Substitutions in a Minibinder Directed at a Pseudomonadaceae Integrase

The starting design is a 68-residue minibinder that lays its first helix across helices and loops of a Pseudomonadaceae integrase.

Target sequence: MWQIDSSNEALQQTAFRPLQQDAFQRLQQGASLKGLLKPFKGKGELAQFAEQCRVLEVGLKELAQGVLAQVRRHPFTLLPVRLTEQNTQAGTMFLRWQHVATRRMGVGVWAEMVGYPKTPIPMLQDLYALELQRITLNMQISLIHSIGKQAAECAEKMGQAEAVLMERLQQGTNLMQHN

Starting design: SDPNKGEKDYIIMLVEFAISFNIDLGDMTGDEALEMGMKKVEESGLFTDEELEEARKKFEKVIEEVLS

The two are predicted to dock like this:
């Protein structure tokens, strides 16, 4: 009687499906970072580019929620460490590992679980794929947030420059009227 | 004859892992880990009362081994 073979049948299931290229296709149709590499002649073009970045950021956050939805279901709810989200003061978010019982946070908690001798070997592929997804989504969300924020700040600076020019031109018009 | 045997075995294995991990890292006592493990198995809805009692005995044995 092969009782060990019964545990192997249970271990054939892959529980996590990483994001594939098709998950990103909607984002690629709606906005593009190619718009960064052009001459910006006014605040409107920068504001439009900043809006494209905002749309991309929203879409990336939705993909991150899709990853989190997978780990909020069986069998990941059985694990002593979970992937979760954290909002930042900057107004964006990132994914973090959390020890369920103690609330300790960080990649060190993931590394403790992966390095623990009794961690089931078949689970290691899912845990590694989750960590790669955390790393790449965090990079994508952080970068697009920063690019969009800087574009919006530069659009505001262009608006300030325009206001200075218009004030000076109005002063010149007023002087001609008094002559 | 149990179509859920593979999933039940997988649940038990993962819960035993979570028990051992939390005790070995000093994050739970044996009693806390047993309570956590039984709650996870009960929440699955796949185990009969007899199977739940069998699971409890397995977890108690794992806890004894980890604490020895």
């Amino acid at each position: 009687m092969w009782q060990i073979d019964s545990s192997n049948e249970a271990l054939q299931q892959t529980a996590f499906r990483p994001l594939q290229q098709d998950a990103f296709q909607r984002l690629q149709q709606g906005a593009s970072l190619k718009g960064l590499l052009k001459p910006f002649k006014g605040k409107g073009e920068l504001a439009q580019f900043a809006e494209q970045c905002r749309v991309l950021e929203v879409g990336l956050k939705e993909l991150a929620q899709g990853v989190l939805a997978q780990v909020r279901r069986h069998p990941f709810t059985l694990l002593p460490v979970r992937l979760t989200e954290q909002n930042t003061q900057a107004g964006t978010m990132f994914l973090r590992w959390q020890h369920v019982a103690t609330r300790r946070m960080g990649v060190g908690v993931w590394a403790e679980m992966v390095g623990y001798p009794k961690t089931p070997i078949p689970m290691l592929q899912d845990l590694y794929a989750l960590e790669l997804q955390r790393i790449t989504l965090n990079m994508q969300i952080s970068l697009i947030h920063s690019i969009g924020k800087q574009a919006a700040e530069c659009a505001e600076k262009m608006g300030q420059a325009e206001a200075v020019l218009m004030e000076r031109l109005q002063q010149g018009t007023n002087l001609m009227q008094h002559n | 004859s149990d179509p859920n045997k593979g999933e039940k075995d997988y649940i038990i294995m993962l819960v035993e892992f979570a028990i051992s991990f939390n005790i070995d890292l000093g994050d739970m006592t044996g009693d806390e880990a047993l309570e956590m493990g039984m709650k996870k198995v009960e929440e699955s809805g796949l185990f009969t009362d007899e199977e739940l009692e069998e699971a409890r005995k397995k977890f108690e044995k794992v806890i004894e081994e980890v604490l020895s």

The binder's Ile11 and Leu14 rest against target Leu78, while its Phe17 and Phe21 share a largely nonpolar patch that includes target Pro80, Met113 and Tyr116. Nearby polar residues hydrogen-bond to the target's Tyr116 and His99. All structures are predicted, and every effect reflects a computed interface score rather than a measurement.

1. The first candidate is M13K/L14G/S20N. Binder Met13 touches target Pro120, Leu14 meets target Leu78 and Met123, and Ser20 bonds through its backbone to target Tyr116. The predicted effect is negative. Asn20 adds a hydrogen bond to target Lys118 and Lys13 reaches target Ile4, but Gly14 only grazes Leu78. Lost hydrophobic packing and glycine's poor helix propensity are plausible causes.

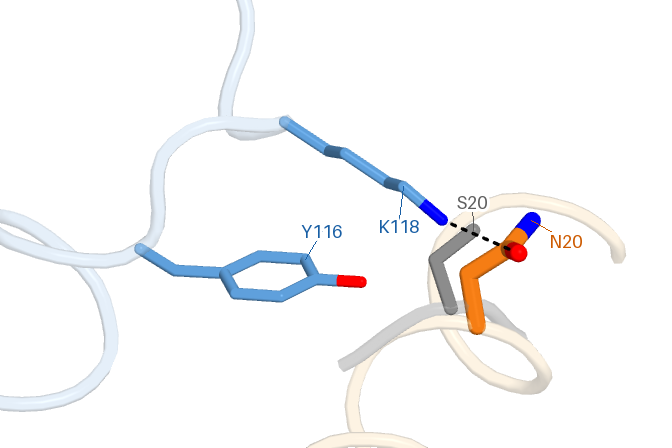
S20N, with the old side chain in gray, the new one in orange and target Tyr116 and Lys118 in blue. Here and below, any dashes link polar atoms that lie close in one sampled model; the description keeps to bonds found in a majority of the models.

2. F17V/N22D replaces a ring spanning the target from Leu79 to Pro120 and an amide bonded to target His99. The pair is predicted to be advantageous and becomes the running best. Val17 touches target Tyr116 and Lys118, Asp22 keeps the bond, and binder Leu14 gains target Pro120. Valine may let the helix settle, or a carboxylate may suit histidine better.

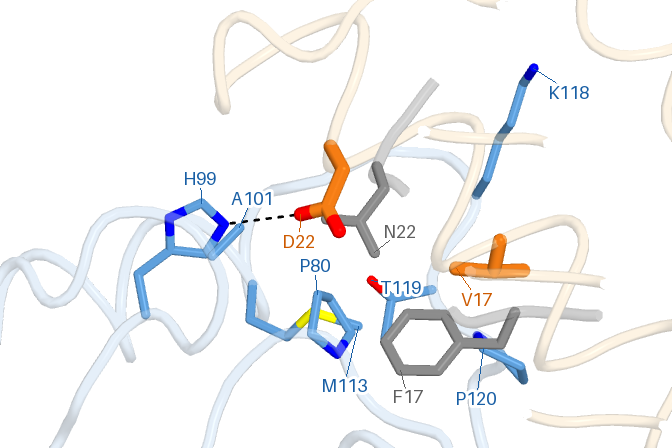
F17V/N22D among target residues including Pro80, His99, Lys118 and Pro120.

3. E7H/V17D alters Glu7, which skims target His74, and Val17, which lies against target Tyr116 and Lys118. Computed binding goes down sharply. No reliable pose emerges, so contacts offer no explanation, although partly burying a charge at position 17 could be costly.

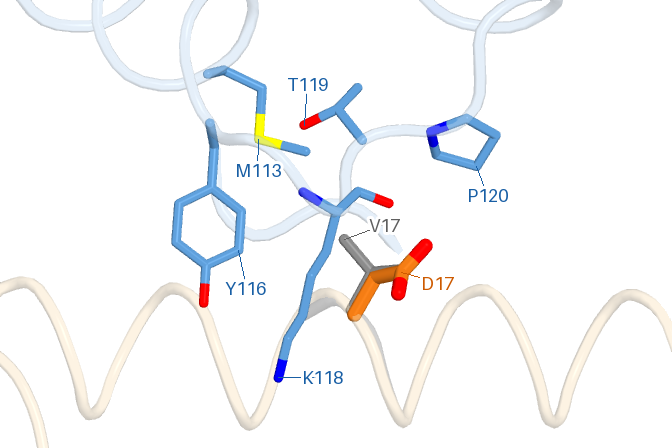
V17D laid onto the earlier design's pose, near target Met113, Tyr116 and Lys118.

4. In G6W/D22S, the glycine has no stable partner and the aspartate bonds to target His99. The candidate is far inferior by the score. Trp6 reaches target Ala10, but Ser22 loses the bond, perhaps because it is too short. The added tryptophan bulk may also contribute.

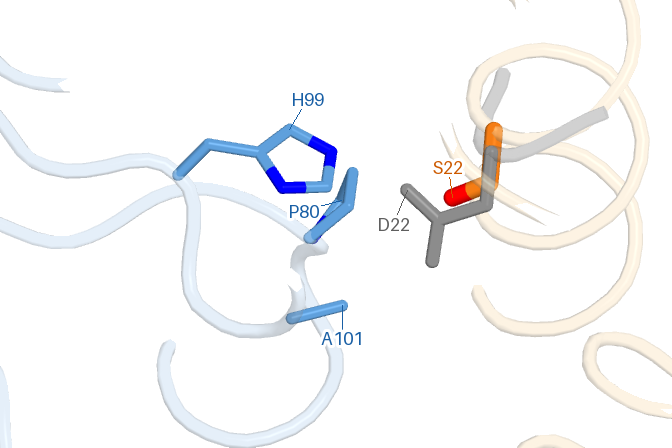
D22S beside target Pro80, His99 and Ala101.

5. Y10F/F21L changes Tyr10, which contacts target Leu11 and Pro75, and Phe21, nestled among target Pro80, Met113 and Tyr116. It is predicted to be severely damaging. The binder cannot be placed with confidence; leucine may underfill the ring's site, but neither substitution is tested alone.

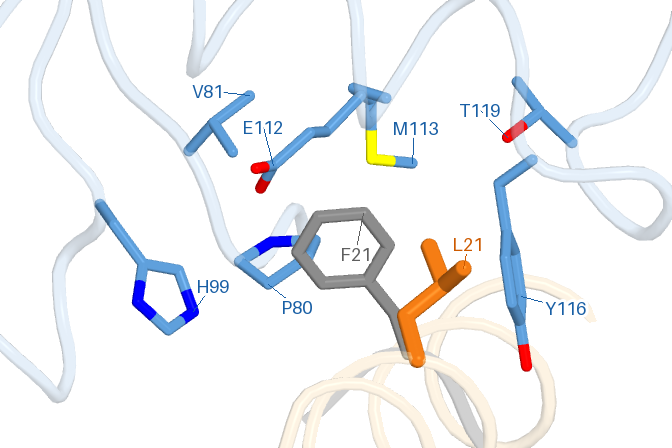
F21L superimposed on the earlier design's pose, with target Pro80, Met113 and Tyr116 nearby.

6. M13Q/D24E exchanges residues that touch target Pro120 and hydrogen-bond to target Tyr116, respectively. Computed binding goes up, and both substitutions are carried forward. Each keeps its partner, while binder Ser20 trades its bond to target Lys118 for another to Tyr116, and binder Tyr10 meets Pro120. The longer glutamate may allow better geometry around Tyr116.

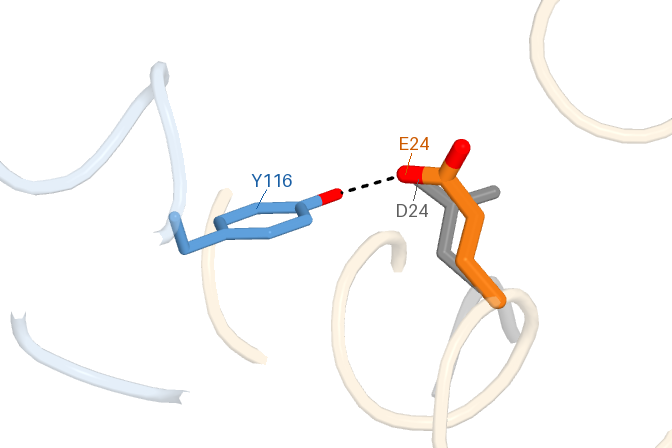
D24E next to target Tyr116.

7. Y10I/E24W replaces the tyrosine on target Pro120 and the glutamate bonded to target Tyr116. The predicted effect is strongly negative. The binder shifts, with Ile10 against target Ala10 and Leu11. Trp24 still touches Tyr116, but the bonds from position 24 and the binder's Ser20 backbone disappear, suggesting that bulk cannot replace these polar links.

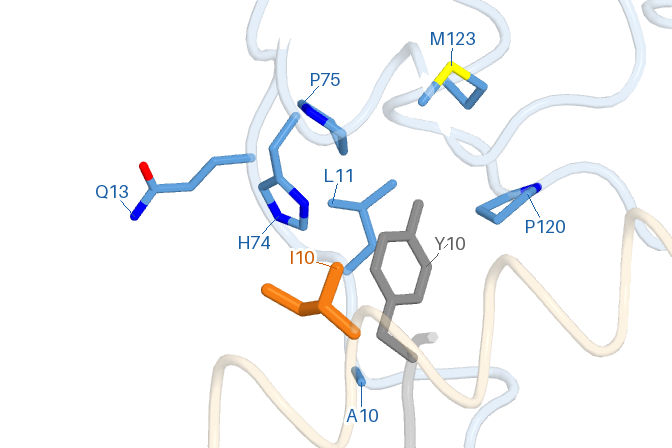
Y10I amid target residues including Ala10, Leu11, Pro75 and Pro120.

8. Y10G/V17T/E24A revisits those positions, along with the valine beside target Tyr116 and Lys118. It is inferior by the score. Thr17 bonds to the Lys118 backbone, but Gly10 and Ala24 make only faint contact, and binder Phe21 loses its backbone bond to Tyr116. These losses probably outweigh the gain.

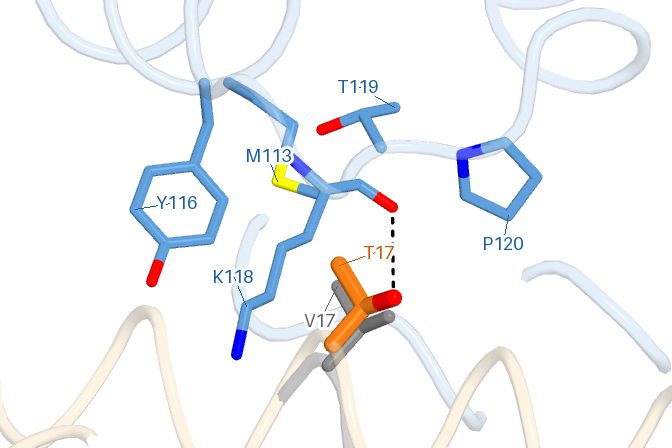
V17T near target Tyr116, Lys118 and Thr119.

9. V17M/S20I acts on two neighbors of target Tyr116: the valine leans on it and the serine hydrogen-bonds to it. Computed binding goes down steeply. Met17 reaches target Met113 and Thr119, yet binder positions 20, 21 and 24 all lose their bonds to Tyr116. Isoleucine lacks a hydroxyl, and either larger side chain may crowd this network.

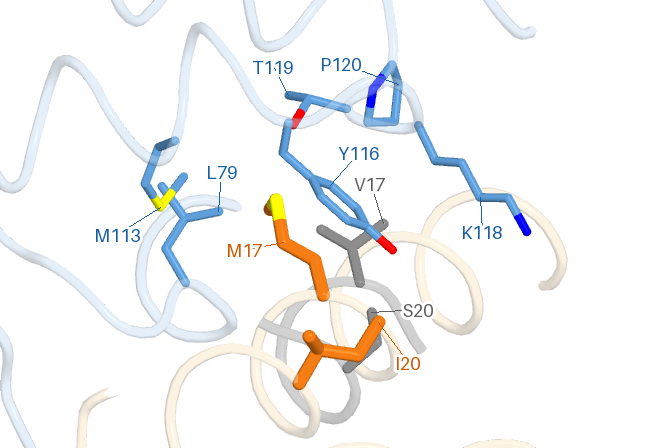
V17M/S20I facing target Met113, Tyr116, Lys118 and Thr119.

10. F21H/M28V changes the ring in the target's nonpolar patch and a loop methionine that brushes target Ala101. The combination is predicted to be highly damaging. Val28 stays peripheral, while His21 keeps target Pro80, Met113 and Tyr116 but loses Val81, His99 and Glu112. A smaller, more polar ring probably fits this patch poorly.

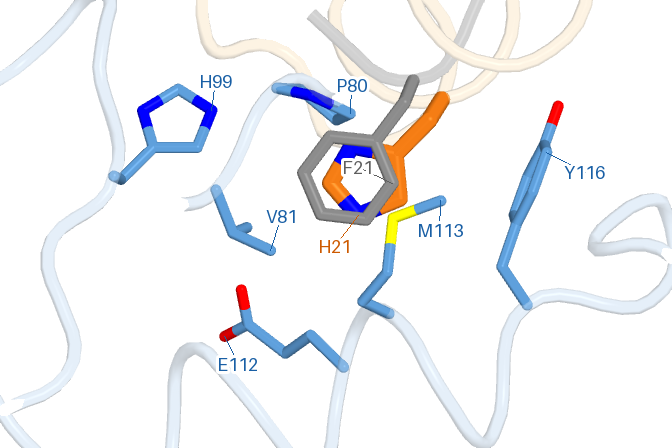
F21H surrounded by target Pro80, Val81, His99, Glu112, Met113 and Tyr116.

11. D22Y/G26V replaces the aspartate bonded to target His99 and a loop glycine lightly touching target His99 and Thr102. By the score, the result is markedly inferior. Tyr22 lies on target Pro80 and Ala101 without the bond, and Val26 adds little. The missing bond or a strained loop could be responsible.

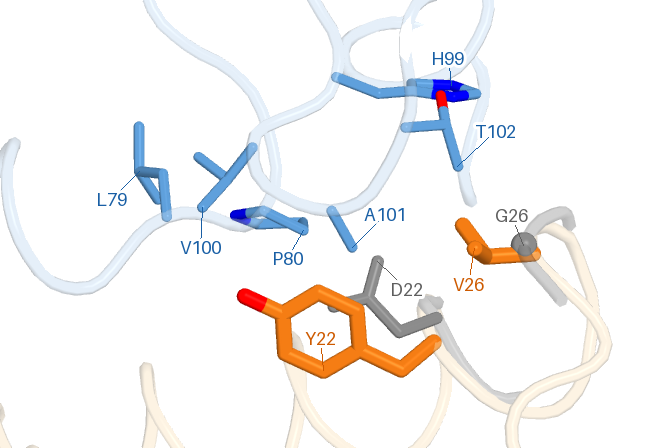
D22Y/G26V alongside target Pro80, His99, Ala101 and Thr102.

12. V17M/I19M/D22L alters the valine at target Tyr116 and Lys118, an isoleucine without lasting target contact, and the aspartate at target His99. The predicted effect is negative. Met17 adds target Met113 and Pro120, Met19 stays unengaged, and Leu22 meets target Pro80. As with serine and tyrosine at position 22, the His99 bond from that site vanishes, a plausible shared cause.

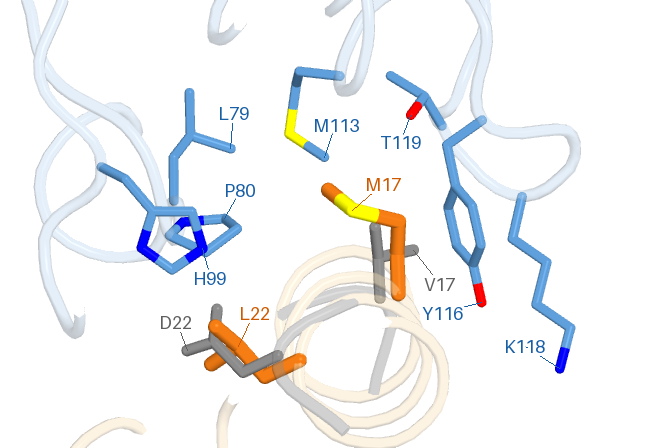
V17M/D22L with target residues including Pro80, His99, Met113 and Tyr116.

13. E7D/L25G/D27N involves Glu7, which grazes target His74; Leu25, which grazes target Arg104, Glu112 and Tyr116; and Asp27, now without a steady partner. The candidate is superior by the score and becomes the running best. Asp7 and Gly25 make no lasting contact, whereas Asn27 bonds to target His99 and touches Thr102. This loop attachment may explain the gain, though it is not isolated.

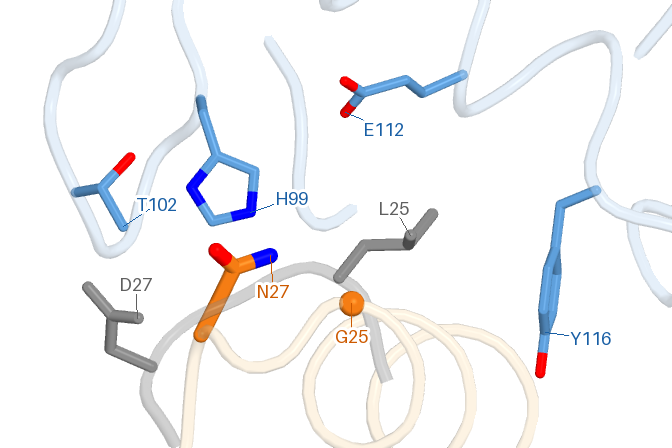
L25G/D27N near target His99, Thr102, Glu112 and Tyr116.

14. E24R/K40Y replaces the glutamate bonded to target Tyr116 and a second-helix lysine bonded to the backbone of target Leu78. Computed binding goes down greatly. Disruption of either bond is conceivable, but no dependable pose is available to show it.

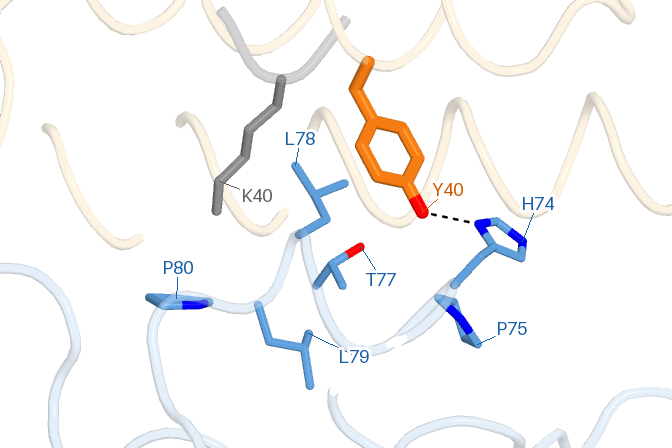
K40Y beside target Thr77, Leu78 and Leu79.

15. E24F/M28F changes that same glutamate and the methionine at the edge of target Ala101. It is predicted to be very damaging. Phe28 settles on Ala101, but Phe24 disengages, and binder Phe21 and Asn27 lose their bonds to target Tyr116 and His99, respectively. The new packing apparently cannot compensate.

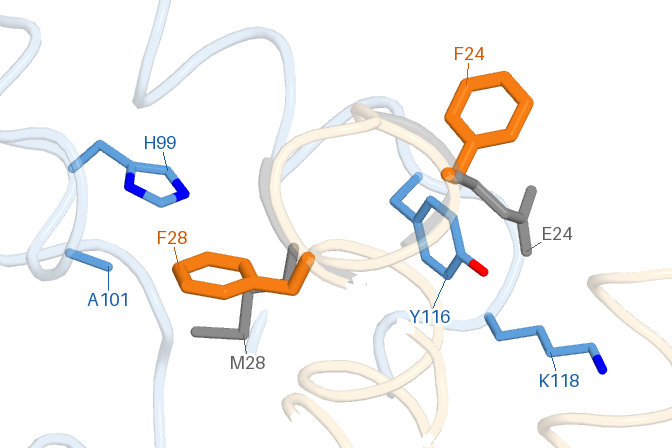
E24F/M28F with target His99, Ala101, Tyr116 and Lys118.

Candidate 13 is the overall best, carrying E7D/M13Q/F17V/N22D/D24E/L25G/D27N. It is far superior to the start by the score, and its interface is confidently predicted.

Final design: SDPNKGDKDYIIQLVEVAISFDIEGGNMTGDEALEMGMKKVEESGLFTDEELEEARKKFEKVIEEVLS

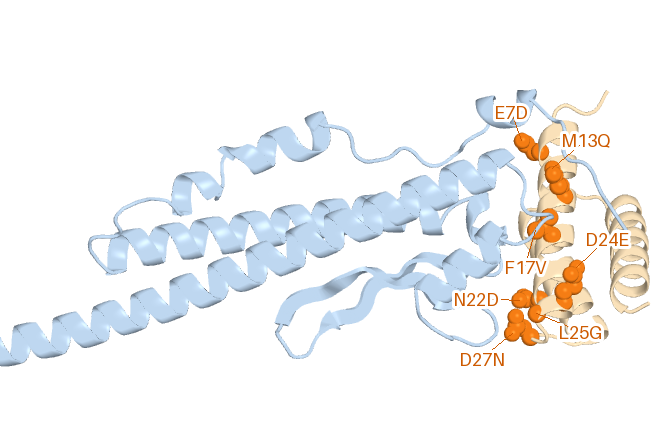
The final complex, with the target pale blue, the binder pale orange and side chains that differ from the start as orange spheres.

The predictions favor a nonpolar helix face, with binder Ile11 and Leu14 on target Leu78, and binder Phe21 among target Pro80, Met113 and Tyr116. A compact valine appears to suit position 17. They also favor two polar anchors: binder Ser20 and Glu24 at target Tyr116, and binder Asp22 and Asn27 at target His99. The binder's Tyr10 and Lys40 are best retained. Because substitutions come in groups, the cautions are inferences: avoid shrinking positions 14 and 21, charging position 17, or trading the hydrogen bonds at 20, 22 and 24 for hydrophobic bulk.